# Fitting an Antibody to PRTRC System Protein C

The target is PRTRC system protein C from *Bacteroides*; the sequence used here may be only one domain of it.

Target sequence: MALECTNLERVFKYKDTILSDPNPALSADEVLLFYSNHYPELTTSSIKSEISEEGKMVFTFQTTIGTKG

The binder is an antibody Fv, a heavy-chain variable domain paired with a light-chain one.

Starting design: VH: EVQLVESGGDLVKPGGSLKLSCAASGFTVSSFWMSWVRQTPDKRLEWVATILFDRGYTYYPDTVKGRFTISRDNAKNTLYLQMSSLKSEDTAMYYCTRDPFGGPPGEGGTSYWGQGTSVTVSS VL: NIMMTQSPSSLAVSAGEKVTMNCKSSQSNLLGDDLKDLLAWYQQKPGQSPKLLIYWASTRASGVPDRFTGSGSGTDFTLTISSVQTEDLAVYYCHQLDFSLQQTFGGGTKLEIK

Modelled complex:
């Protein structure tokens, strides 16, 4: 008997783009910080999470009016 | 205008402890990825710690994890490296760096290094 | 951990010659065709701290002369100096940020001018 155990698949979104998951061991915050090296505006962004119709965990990176120091 | 000045390097015995400081001016340390990088006597560069900007996540290689702690004092605009359980392999010039990674929009692709502070671990 | 291997470990050339040095990563950090490798090149002249030359594998940092060119992707990266100047005597290091937010430097390439 083959047993398949899977966690909810993660999907990262920014604007119109689906971003690859660089490492499933990273938290969503850490993935955001990784991608801030490609999209510098993400340094002051937030994460919205939801579960899609397909049962995936969807993390959307949202640029907000920032709290800059 | 940007300056990083390391201090606190010394001669210590194996098993000893030492705290390095890095005074920063010309920018706010909490807005950037800040690191410690060491250069060993054979001129190899080894990354030893990073603290990410305002969220404060820290990262270490396995060689120093559990022995070294990076921290910062935002009021003093100063970065620290607390070293404990020092080994002869930790002998190096220790540099404080502002990484080319991270940072505010428009600041990418810049990197600053201090002049270094020397640590010698010897019997 | 990712290993970064630089070659050659040293070389000597005459002023005006073209120099190529290589950096190889044990794992690709490229996530997609549209994203850039988080790979940097540094120059360390004798008695000085390292200075950034190249970031994103191929983008020159501000103030870096045109003779310095970074190229490559995935696991294989190259720094080229199209016409070596006497002031280019230095050790050159590659540097990578990986998907575990770990950083790795290559072992360096020492450039000497005959």
């Amino acid at each position: 008997m083959a047993l398949e155990c899977t966690n909810l698949e993660r999907v990262f979104k920014y604007k119109d783009t689906i971003l690859s998951d660089p490492n499933p061991a990273l938290s969503a915050d850490e993935v955001l910080l990784f991608y801030s090296n490609h999209y510098p505006e993400l340094t002051t962004s937030s994460i919205k999470s939801e579960i899609s119709e397909e049962g995936k965990m969807v993390f959307t990176f949202q640029t907000t009016i920032g709290t800059k120091g | 205008e940007v300056q990083l000045v390391e201090s606190g390097g010394d001669l210590v015995k194996p098993g000893g402890s030492l705290k390095l400081s890095c005074a920063a001016s010309g920018f706010t340390v909490s807005s950037f990825w800040m690191s410690w990088v060491r250069q060993t006597p054979d001129k190899r560069l080894e990354w030893v710690a990073t603290i990410l900007f305002d969220r404060g996540y820290t990262y270490y290689p396995d060689t120093v994890k559990g022995r070294f702690t990076i921290s910062r004092d935002n009021a003093k605009n100063t970065l620290y490296l607390q070293m404990s359980s020092l080994k002869s392999e930790d002998t190096a010039m220790y540099y404080c760096t502002r990484d080319p990674f991270g940072g505010p929009p428009g600041e990418g692709g810049t990197s600053y290094w201090g002049q270094g502070t020397s640590v010698t671990v010897s019997s | 951990n990712i290993m970064m291997t630089q070659s050659p470990s040293s070389l000597a050339v005459s002023a005006g010659e073209k120099v190529t040095m290589n950096c190889k990563s044990s794992q690709s950090n490229l996530l997609g065709d549209d994203l850039k490798d988080l790979l940097a090149w540094y120059q360390q002249k004798p008695g000085q701290s390292p200075k950034l030359l190249i970031y994103w594998a191929s983008t020159r940092a501000s103030g870096v002369p045109d003779r310095f060119t970074g190229s490559g992707s995935g696991t294989d990266f190259t720094l080229t100096i199209s016409s070596v100047q006497t002031e280019d005597l230095a050790v050159y290091y590659c540097h990578q940020l990986d998907f575990s937010l770990q950083q790795t430097f290559g072992g360096g390439t020492k450039l000497e001018i005959k």

Residues are numbered straight along each chain as shown, not by an antibody numbering scheme. Every structure and every outcome below comes from computer prediction, and none has been checked by experiment.

The site on the target is mostly helical, with short loops beside the helices. It mixes several kinds of chemistry. Target D29 and E30 are acidic, L33 and F34 are greasy, N37 and H38 are polar, and P40 and T43 lie further along. In the starting model, the heavy chain covers D29, E30, L33 and T43, while the light chain covers P22, N23, F34 and Y39. Both chains reach N37.

Each edit below is tried on the parent sequence, meaning the best design so far. Before reading each answer, try to guess it from the chemistry.

## Light-chain L97V/S100T

What happens when two CDR-L3 residues change together, L97 to valine and S100 to threonine?

The double mutant is predicted to be strongly deleterious, so the parent sequence stays as it is. In the parent, light-chain L97 makes only slight contact with target N37, while S100 hydrogen-bonds to target N23. The mutant's placement is too uncertain to show what replaces these contacts. Both edits add a branch next to the backbone, which may disturb a closely fitted loop, but the pair can't tell us which one does the harm.

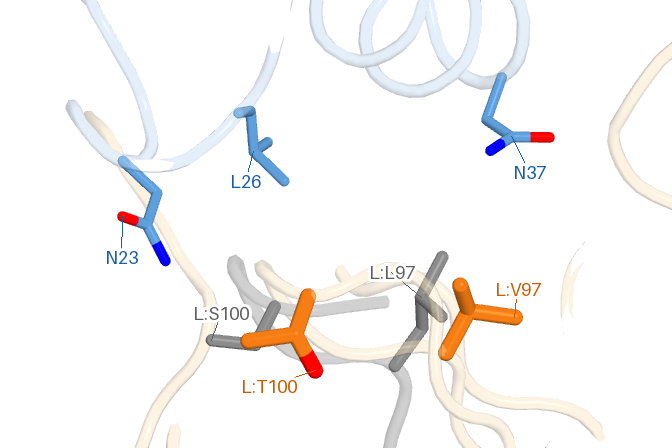
Close-up of light-chain L97V/S100T, with the old side chains in gray, the new ones in orange and target residues N23, L26 and N37 in blue. Throughout, dashed lines are the polar contacts of just the one model drawn; the text counts only contacts that most of the models share.

## Heavy-chain R55K

Can lysine stand in for arginine at heavy-chain position 55, in CDR-H2?

The edit is predicted to be neutral, and the parent sequence is kept. Arginine forms a salt bridge with target D29 and also rests against target L33. Lysine keeps the salt bridge and now packs against D29, but gives up L33. Elsewhere, heavy-chain W33 gains contact with target N37, and P105 gains contact with target E41. The likely reason for the even result is that both side chains bring a positive charge to an acidic residue.

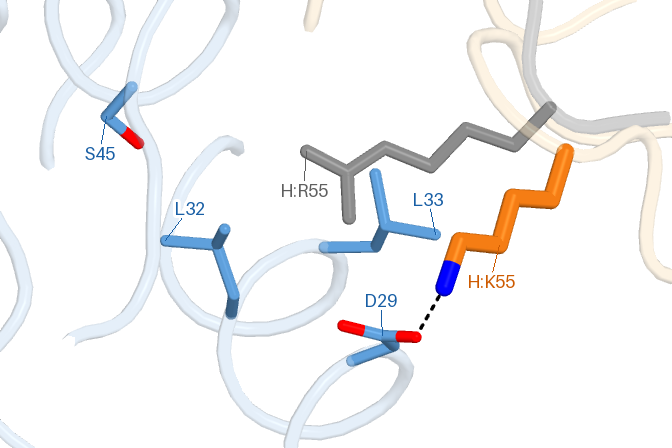
Close-up of heavy-chain R55K, with target residues D29, L32, L33 and S45 drawn.

## Light-chain L38F/L97A

What if light-chain L38, in CDR-L1, becomes phenylalanine while L97, in CDR-L3, shrinks to alanine?

Predicted affinity falls sharply, and the parent sequence stands. Leucine 38 packs against target F34, N37 and H38, whereas L97 makes only slight contact with N37. No reliable placement emerges for the mutant, so its new contacts can't be read. One edit adds bulk and the other removes it, and either could upset the fit. This trial doesn't separate them.

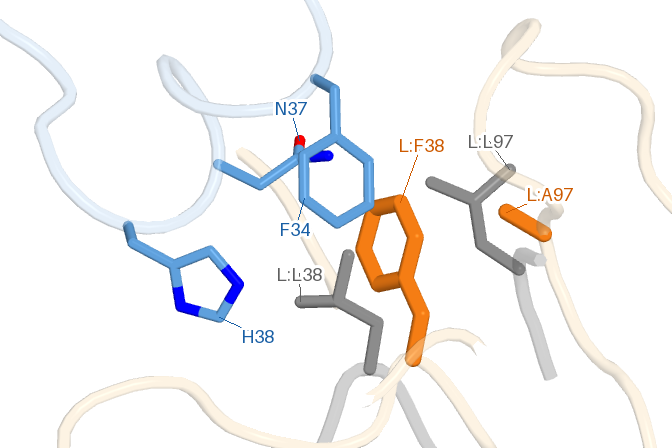
Close-up of light-chain L38F/L97A, with target residues F34, N37 and H38 drawn.

## Light-chain K36N

Does it matter if light-chain K36, in CDR-L1, becomes asparagine?

In silico, this mutant underperforms the parent sequence by a wide margin and isn't carried forward. That is a large effect for a lysine that makes only slight contact with target H38. Asparagine is shorter and has no charge, but the contacts don't explain why this costs so much, and the mutant's own placement is unreliable.

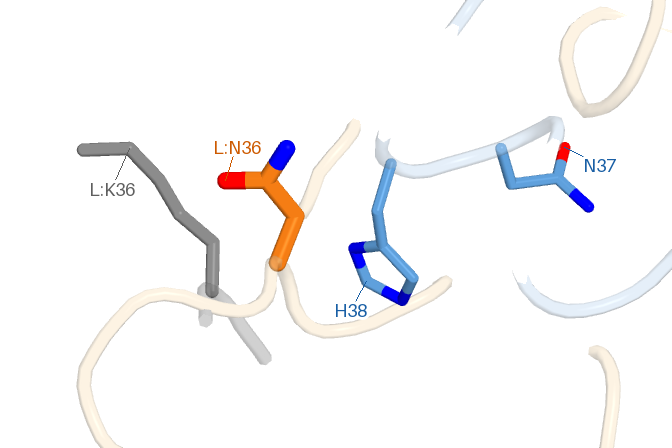
Close-up of light-chain K36N, with target residues N37 and H38 drawn.

## Light-chain F99Y

Tyrosine is phenylalanine plus a hydroxyl group. How does that swap fare at light-chain position 99, in CDR-L3?

The edit is expected to hurt, so the parent sequence remains. Phenylalanine 99 packs against target P22 and F34, and its backbone hydrogen-bonds to target N23. The mutant has no dependable placement to compare. A plausible reason for the loss is that the hydroxyl brings polarity to a ring with greasy neighbors.

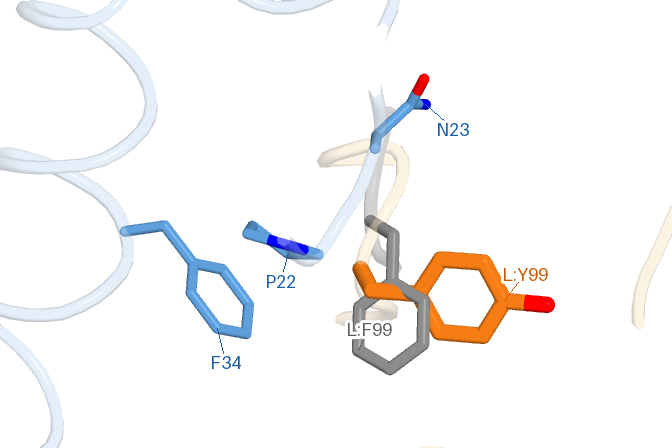
Close-up of light-chain F99Y, with target residues P22, N23 and F34 drawn.

## Light-chain L35G

What does light-chain L35, in CDR-L1, contribute? Replacing it with glycine removes the whole side chain.

The mutant is predicted to be far worse, and the parent sequence is unchanged. Leucine 35 packs against target H38 and Y39, and glycine has no side chain with which to do the same. The lost greasy surface probably accounts for at least part of the drop, although the mutant's placement is again uncertain.

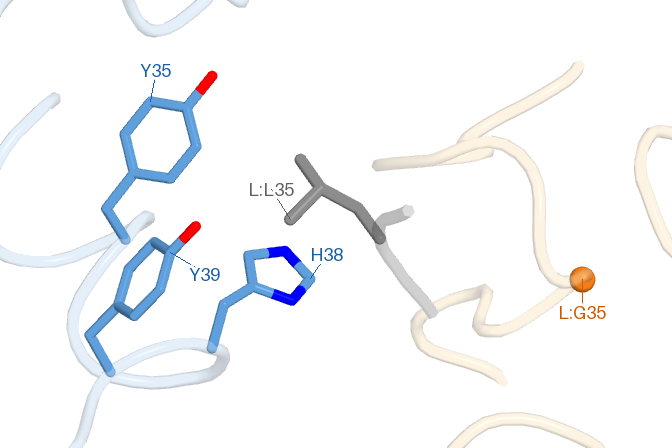
Close-up of light-chain L35G, with the mutant laid onto the earlier design's pose and target residues Y35, H38 and Y39 drawn.

## Light-chain L38I

Isoleucine has the same atoms as leucine, arranged differently. Is it an acceptable substitute at light-chain position 38?

Predicted affinity is lower, and the parent sequence holds. This edit stands alone, so here the loss does belong to position 38. Leucine's contacts with target F34, N37 and H38 have no trustworthy counterpart in the mutant. Since size and greasiness barely change, the shape of the side chain is the likelier cause.

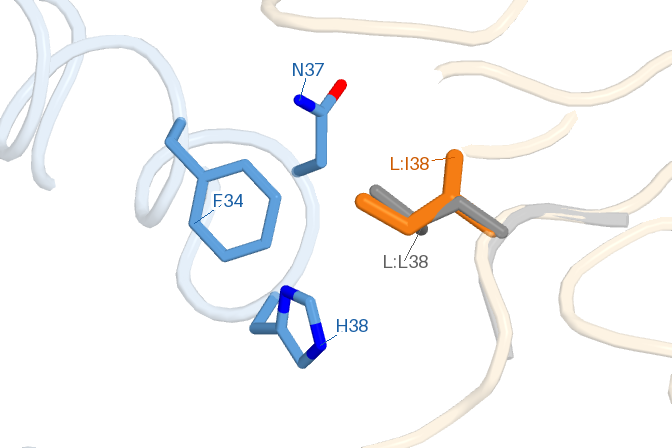
Close-up of light-chain L38I, with target residues F34, N37 and H38 drawn.

## Heavy-chain G103A

What does a single added methyl group do at heavy-chain position 103, in CDR-H3?

The edit is predicted to be beneficial, and the G103A mutant becomes the new parent sequence. Glycine makes slight contact with target T43, while alanine makes slight contact with both T43 and target P40. Such small contacts hardly explain the gain. Alanine is also less flexible than glycine, so a steadier loop is one possible reason.

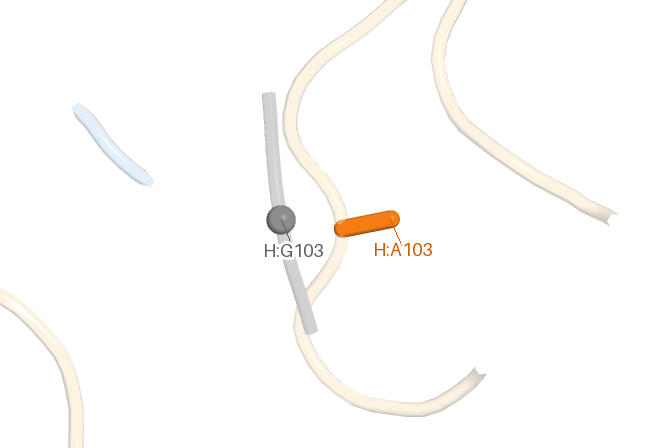
Close-up of heavy-chain G103A, where no target residue is close enough to be drawn.

## Heavy-chain G108Y

Still in CDR-H3, what if heavy-chain G108 becomes tyrosine?

This mutant outperforms its parent in silico and replaces it, so G108Y joins G103A. Glycine 108 has no steady contact with the target. Tyrosine packs against target N37 and P40, and hydrogen-bonds to both the side chain and the backbone of N37. The probable benefit is that one side chain supplies both an aromatic surface and a polar group where there was nothing before.

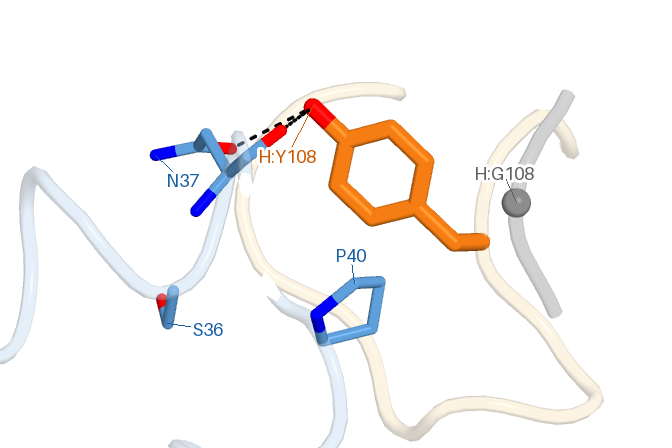
Close-up of heavy-chain G108Y, with target residues S36, N37 and P40 drawn.

## Heavy-chain F101W

Would a larger aromatic ring serve better at heavy-chain position 101, in CDR-H3?

Tryptophan is predicted to be strongly deleterious here, and the parent sequence is retained. Yet its contact grows: phenylalanine makes only slight contact with target N37, while tryptophan packs firmly against it. The contacts therefore don't explain the result. Tryptophan is bulkier and adds a polar N–H group, and either feature may be poorly tolerated.

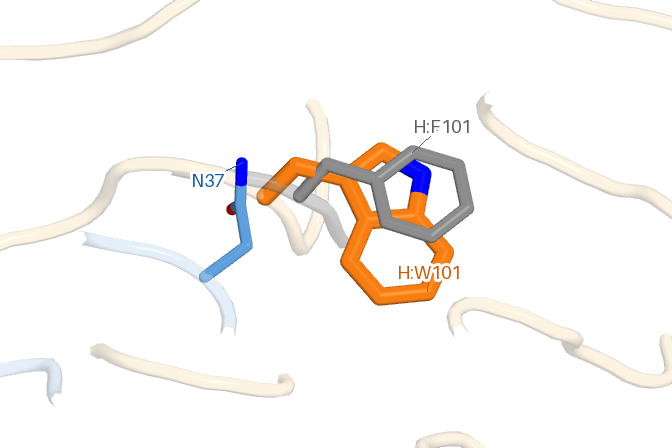
Close-up of heavy-chain F101W, with target residue N37 drawn.

## Heavy-chain F101W/P105A

Does the same tryptophan fare differently when heavy-chain P105, also in CDR-H3, becomes alanine?

The pair is still expected to hurt, though less severely than F101W alone, and the parent sequence stays. Tryptophan again packs against target N37. Proline 105 touches target P40 and E41, while alanine keeps only P40. Heavy-chain Y57 gains a hydrogen bond to target S27, and R55 loses its contact with target L33. The smaller loss hints that P105A offsets some of the damage, but P105A hasn't been tested by itself.

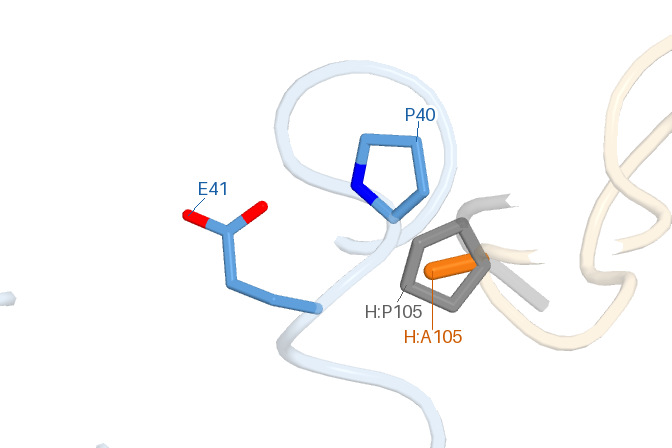
Close-up of heavy-chain P105A from the F101W/P105A mutant, with target residues P40 and E41 drawn.

## Heavy-chain P100V/P105A

Now F101 remains phenylalanine, while P100 becomes valine and P105 becomes alanine. What do these two CDR-H3 edits do together?

Predicted affinity increases, and both edits are carried into the parent sequence alongside G103A and G108Y. Position 100 has no steady target contact before or after. Alanine 105 keeps the packing against target P40 but loses E41. Meanwhile, the unedited F101 now packs against target N37. Removing two rigid prolines may let the loop settle differently, but the credit can't be divided between the edits.

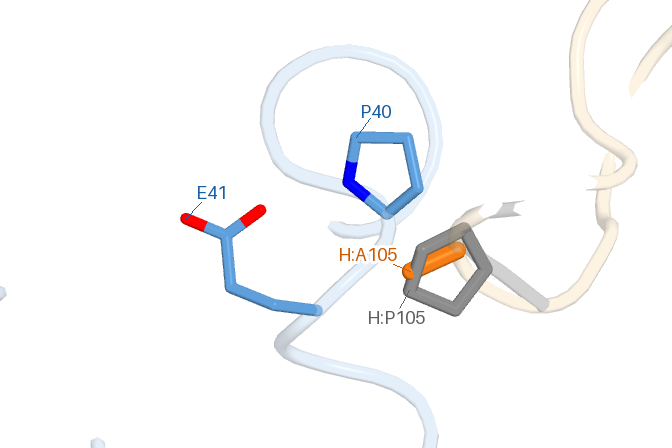
Close-up of heavy-chain P105A from the P100V/P105A mutant, with target residues P40 and E41 drawn.

## Light-chain S100G

Light-chain S100 hydrogen-bonds to target N23. What is the price of replacing it with glycine?

The edit is predicted to be neutral, so the parent sequence doesn't change. The hydrogen bond disappears, leaving only slight contact with N23. Evidently, this bond adds little to the predicted affinity, perhaps because a small polar link at this spot is easily spared.

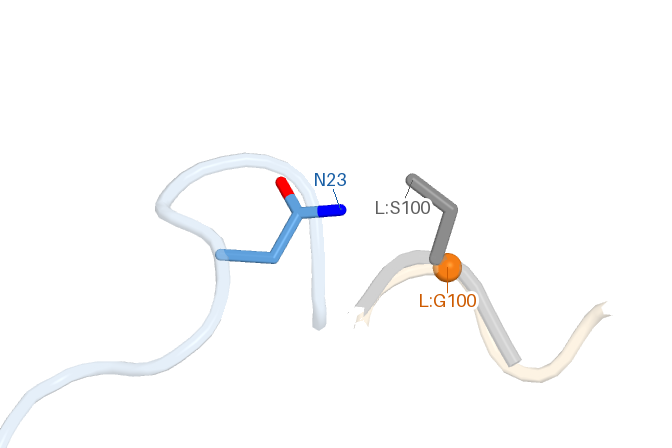
Close-up of light-chain S100G, with target residue N23 drawn.

## Heavy-chain R55G/Y108P

What if heavy-chain R55 becomes glycine and the newer Y108 becomes proline?

The double mutant is predicted to be far worse, and the parent sequence is kept. Glycine 55 has no steady target contact, so both the salt bridge with target D29 and the packing against target L33 are gone. Proline 108 still packs against target P40, but the contacts with target N37 vanish. Heavy-chain Y57 also loses its hydrogen bond to D29. Losing charge and polar contacts together plausibly explains the drop, though not how much each edit contributes.

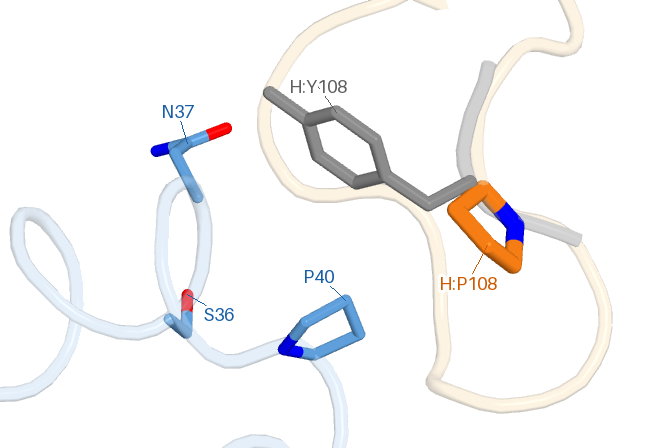
Close-up of heavy-chain Y108P from the R55G/Y108P mutant, with target residues S36, N37 and P40 drawn.

## Heavy-chain F101Y

Tyrosine is closer to phenylalanine than tryptophan is. Does it suit heavy-chain position 101?

In silico, it underperforms badly, and the parent sequence stays. Both the old and new side chains pack against target N37, so the listed contacts offer no explanation. Tyrosine and tryptophan share two differences from phenylalanine, namely extra size and a polar group, and either might be the problem.

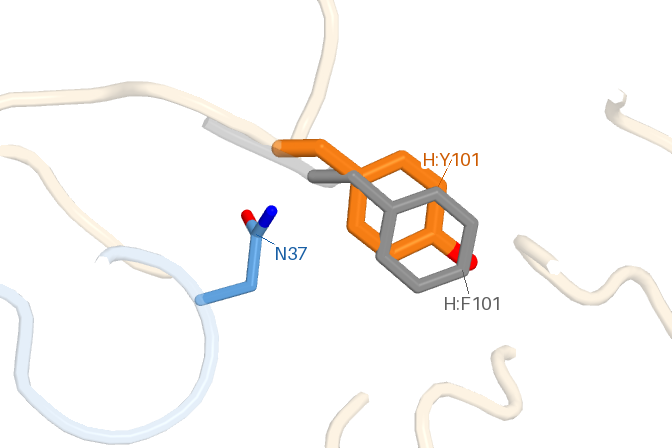
Close-up of heavy-chain F101Y, with target residue N37 drawn.

## Heavy-chain Y59F

Finally, what does the hydroxyl of heavy-chain Y59, in CDR-H2, do? Phenylalanine removes it and keeps the ring.

The edit is predicted to be deleterious, and the parent sequence remains. Tyrosine hydrogen-bonds to target E30, while phenylalanine only packs against it. Light-chain L101 gains contact with E30 too, but this doesn't make up the difference. An acidic residue probably favors a polar partner over a purely greasy one.

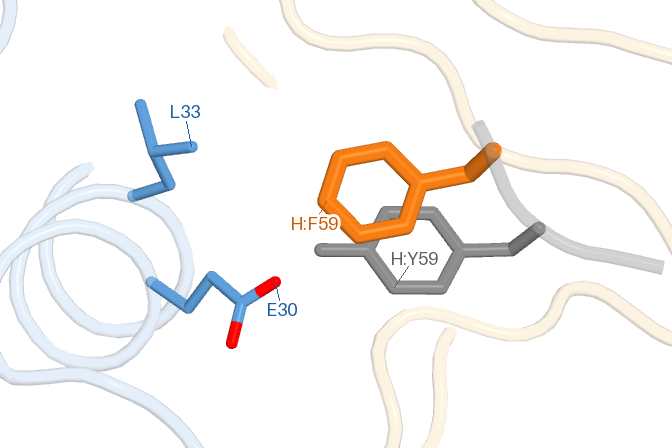
Close-up of heavy-chain Y59F, with target residues E30 and L33 drawn.

## The best design

The best design overall is the heavy-chain P100V/G103A/P105A/G108Y mutant, with the light chain unchanged. It is predicted to be far better than the starting design, and its modelled interface is confident.

Final design: VH: EVQLVESGGDLVKPGGSLKLSCAASGFTVSSFWMSWVRQTPDKRLEWVATILFDRGYTYYPDTVKGRFTISRDNAKNTLYLQMSSLKSEDTAMYYCTRDVFGAPAGEYGTSYWGQGTSVTVSS VL: NIMMTQSPSSLAVSAGEKVTMNCKSSQSNLLGDDLKDLLAWYQQKPGQSPKLLIYWASTRASGVPDRFTGSGSGTDFTLTISSVQTEDLAVYYCHQLDFSLQQTFGGGTKLEIK

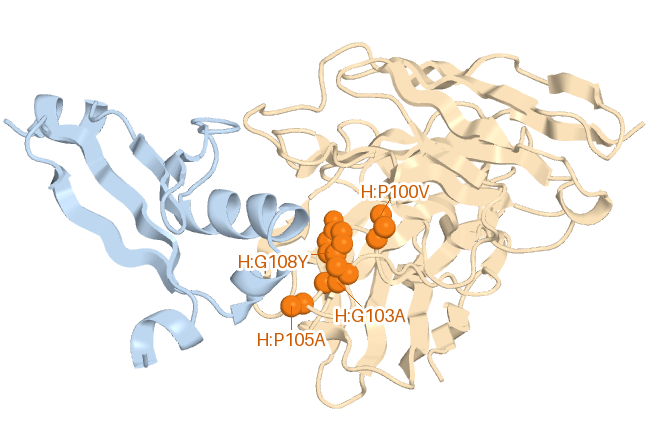
The whole final complex, with the target in pale blue, the binder in pale orange and the side chains that differ from the start shown as orange spheres.

## What this target wants from a binder

At the acidic end of the site, the predictions favor a positive charge at heavy-chain position 55, facing target D29. Arginine and lysine do equally well. Glycine appears only in a failing pair, so the cost of losing the charge isn't isolated. Heavy-chain position 59 favors tyrosine, whose hydroxyl can bond with target E30.

Around target N37 and P40, the predictions favor a CDR-H3 with tyrosine at position 108, which offers both a ring and a polar group. Position 101 favors plain phenylalanine, and more contact with N37 doesn't rescue a larger, more polar ring. Alanine helps at position 103. Valine at 100 and alanine at 105 help as a pair, with their separate shares unknown.

On the light chain, the predictions favor greasy side chains of a particular shape: leucine at 35 and 38, and phenylalanine at 99. Lysine is best kept at 36, although the reason is unclear. Position 100 tolerates glycine, so its hydrogen bond to target N23 seems dispensable. Position 97 has changed only alongside other edits, both times with large predicted losses, so caution is sensible there.

What should be avoided, then, is stripping away greasy CDR-L1 side chains, adding a hydroxyl to light-chain F99, or enlarging heavy-chain F101. The broader lesson is that counting contacts isn't enough: a side chain must also suit its surroundings and the loop that carries it.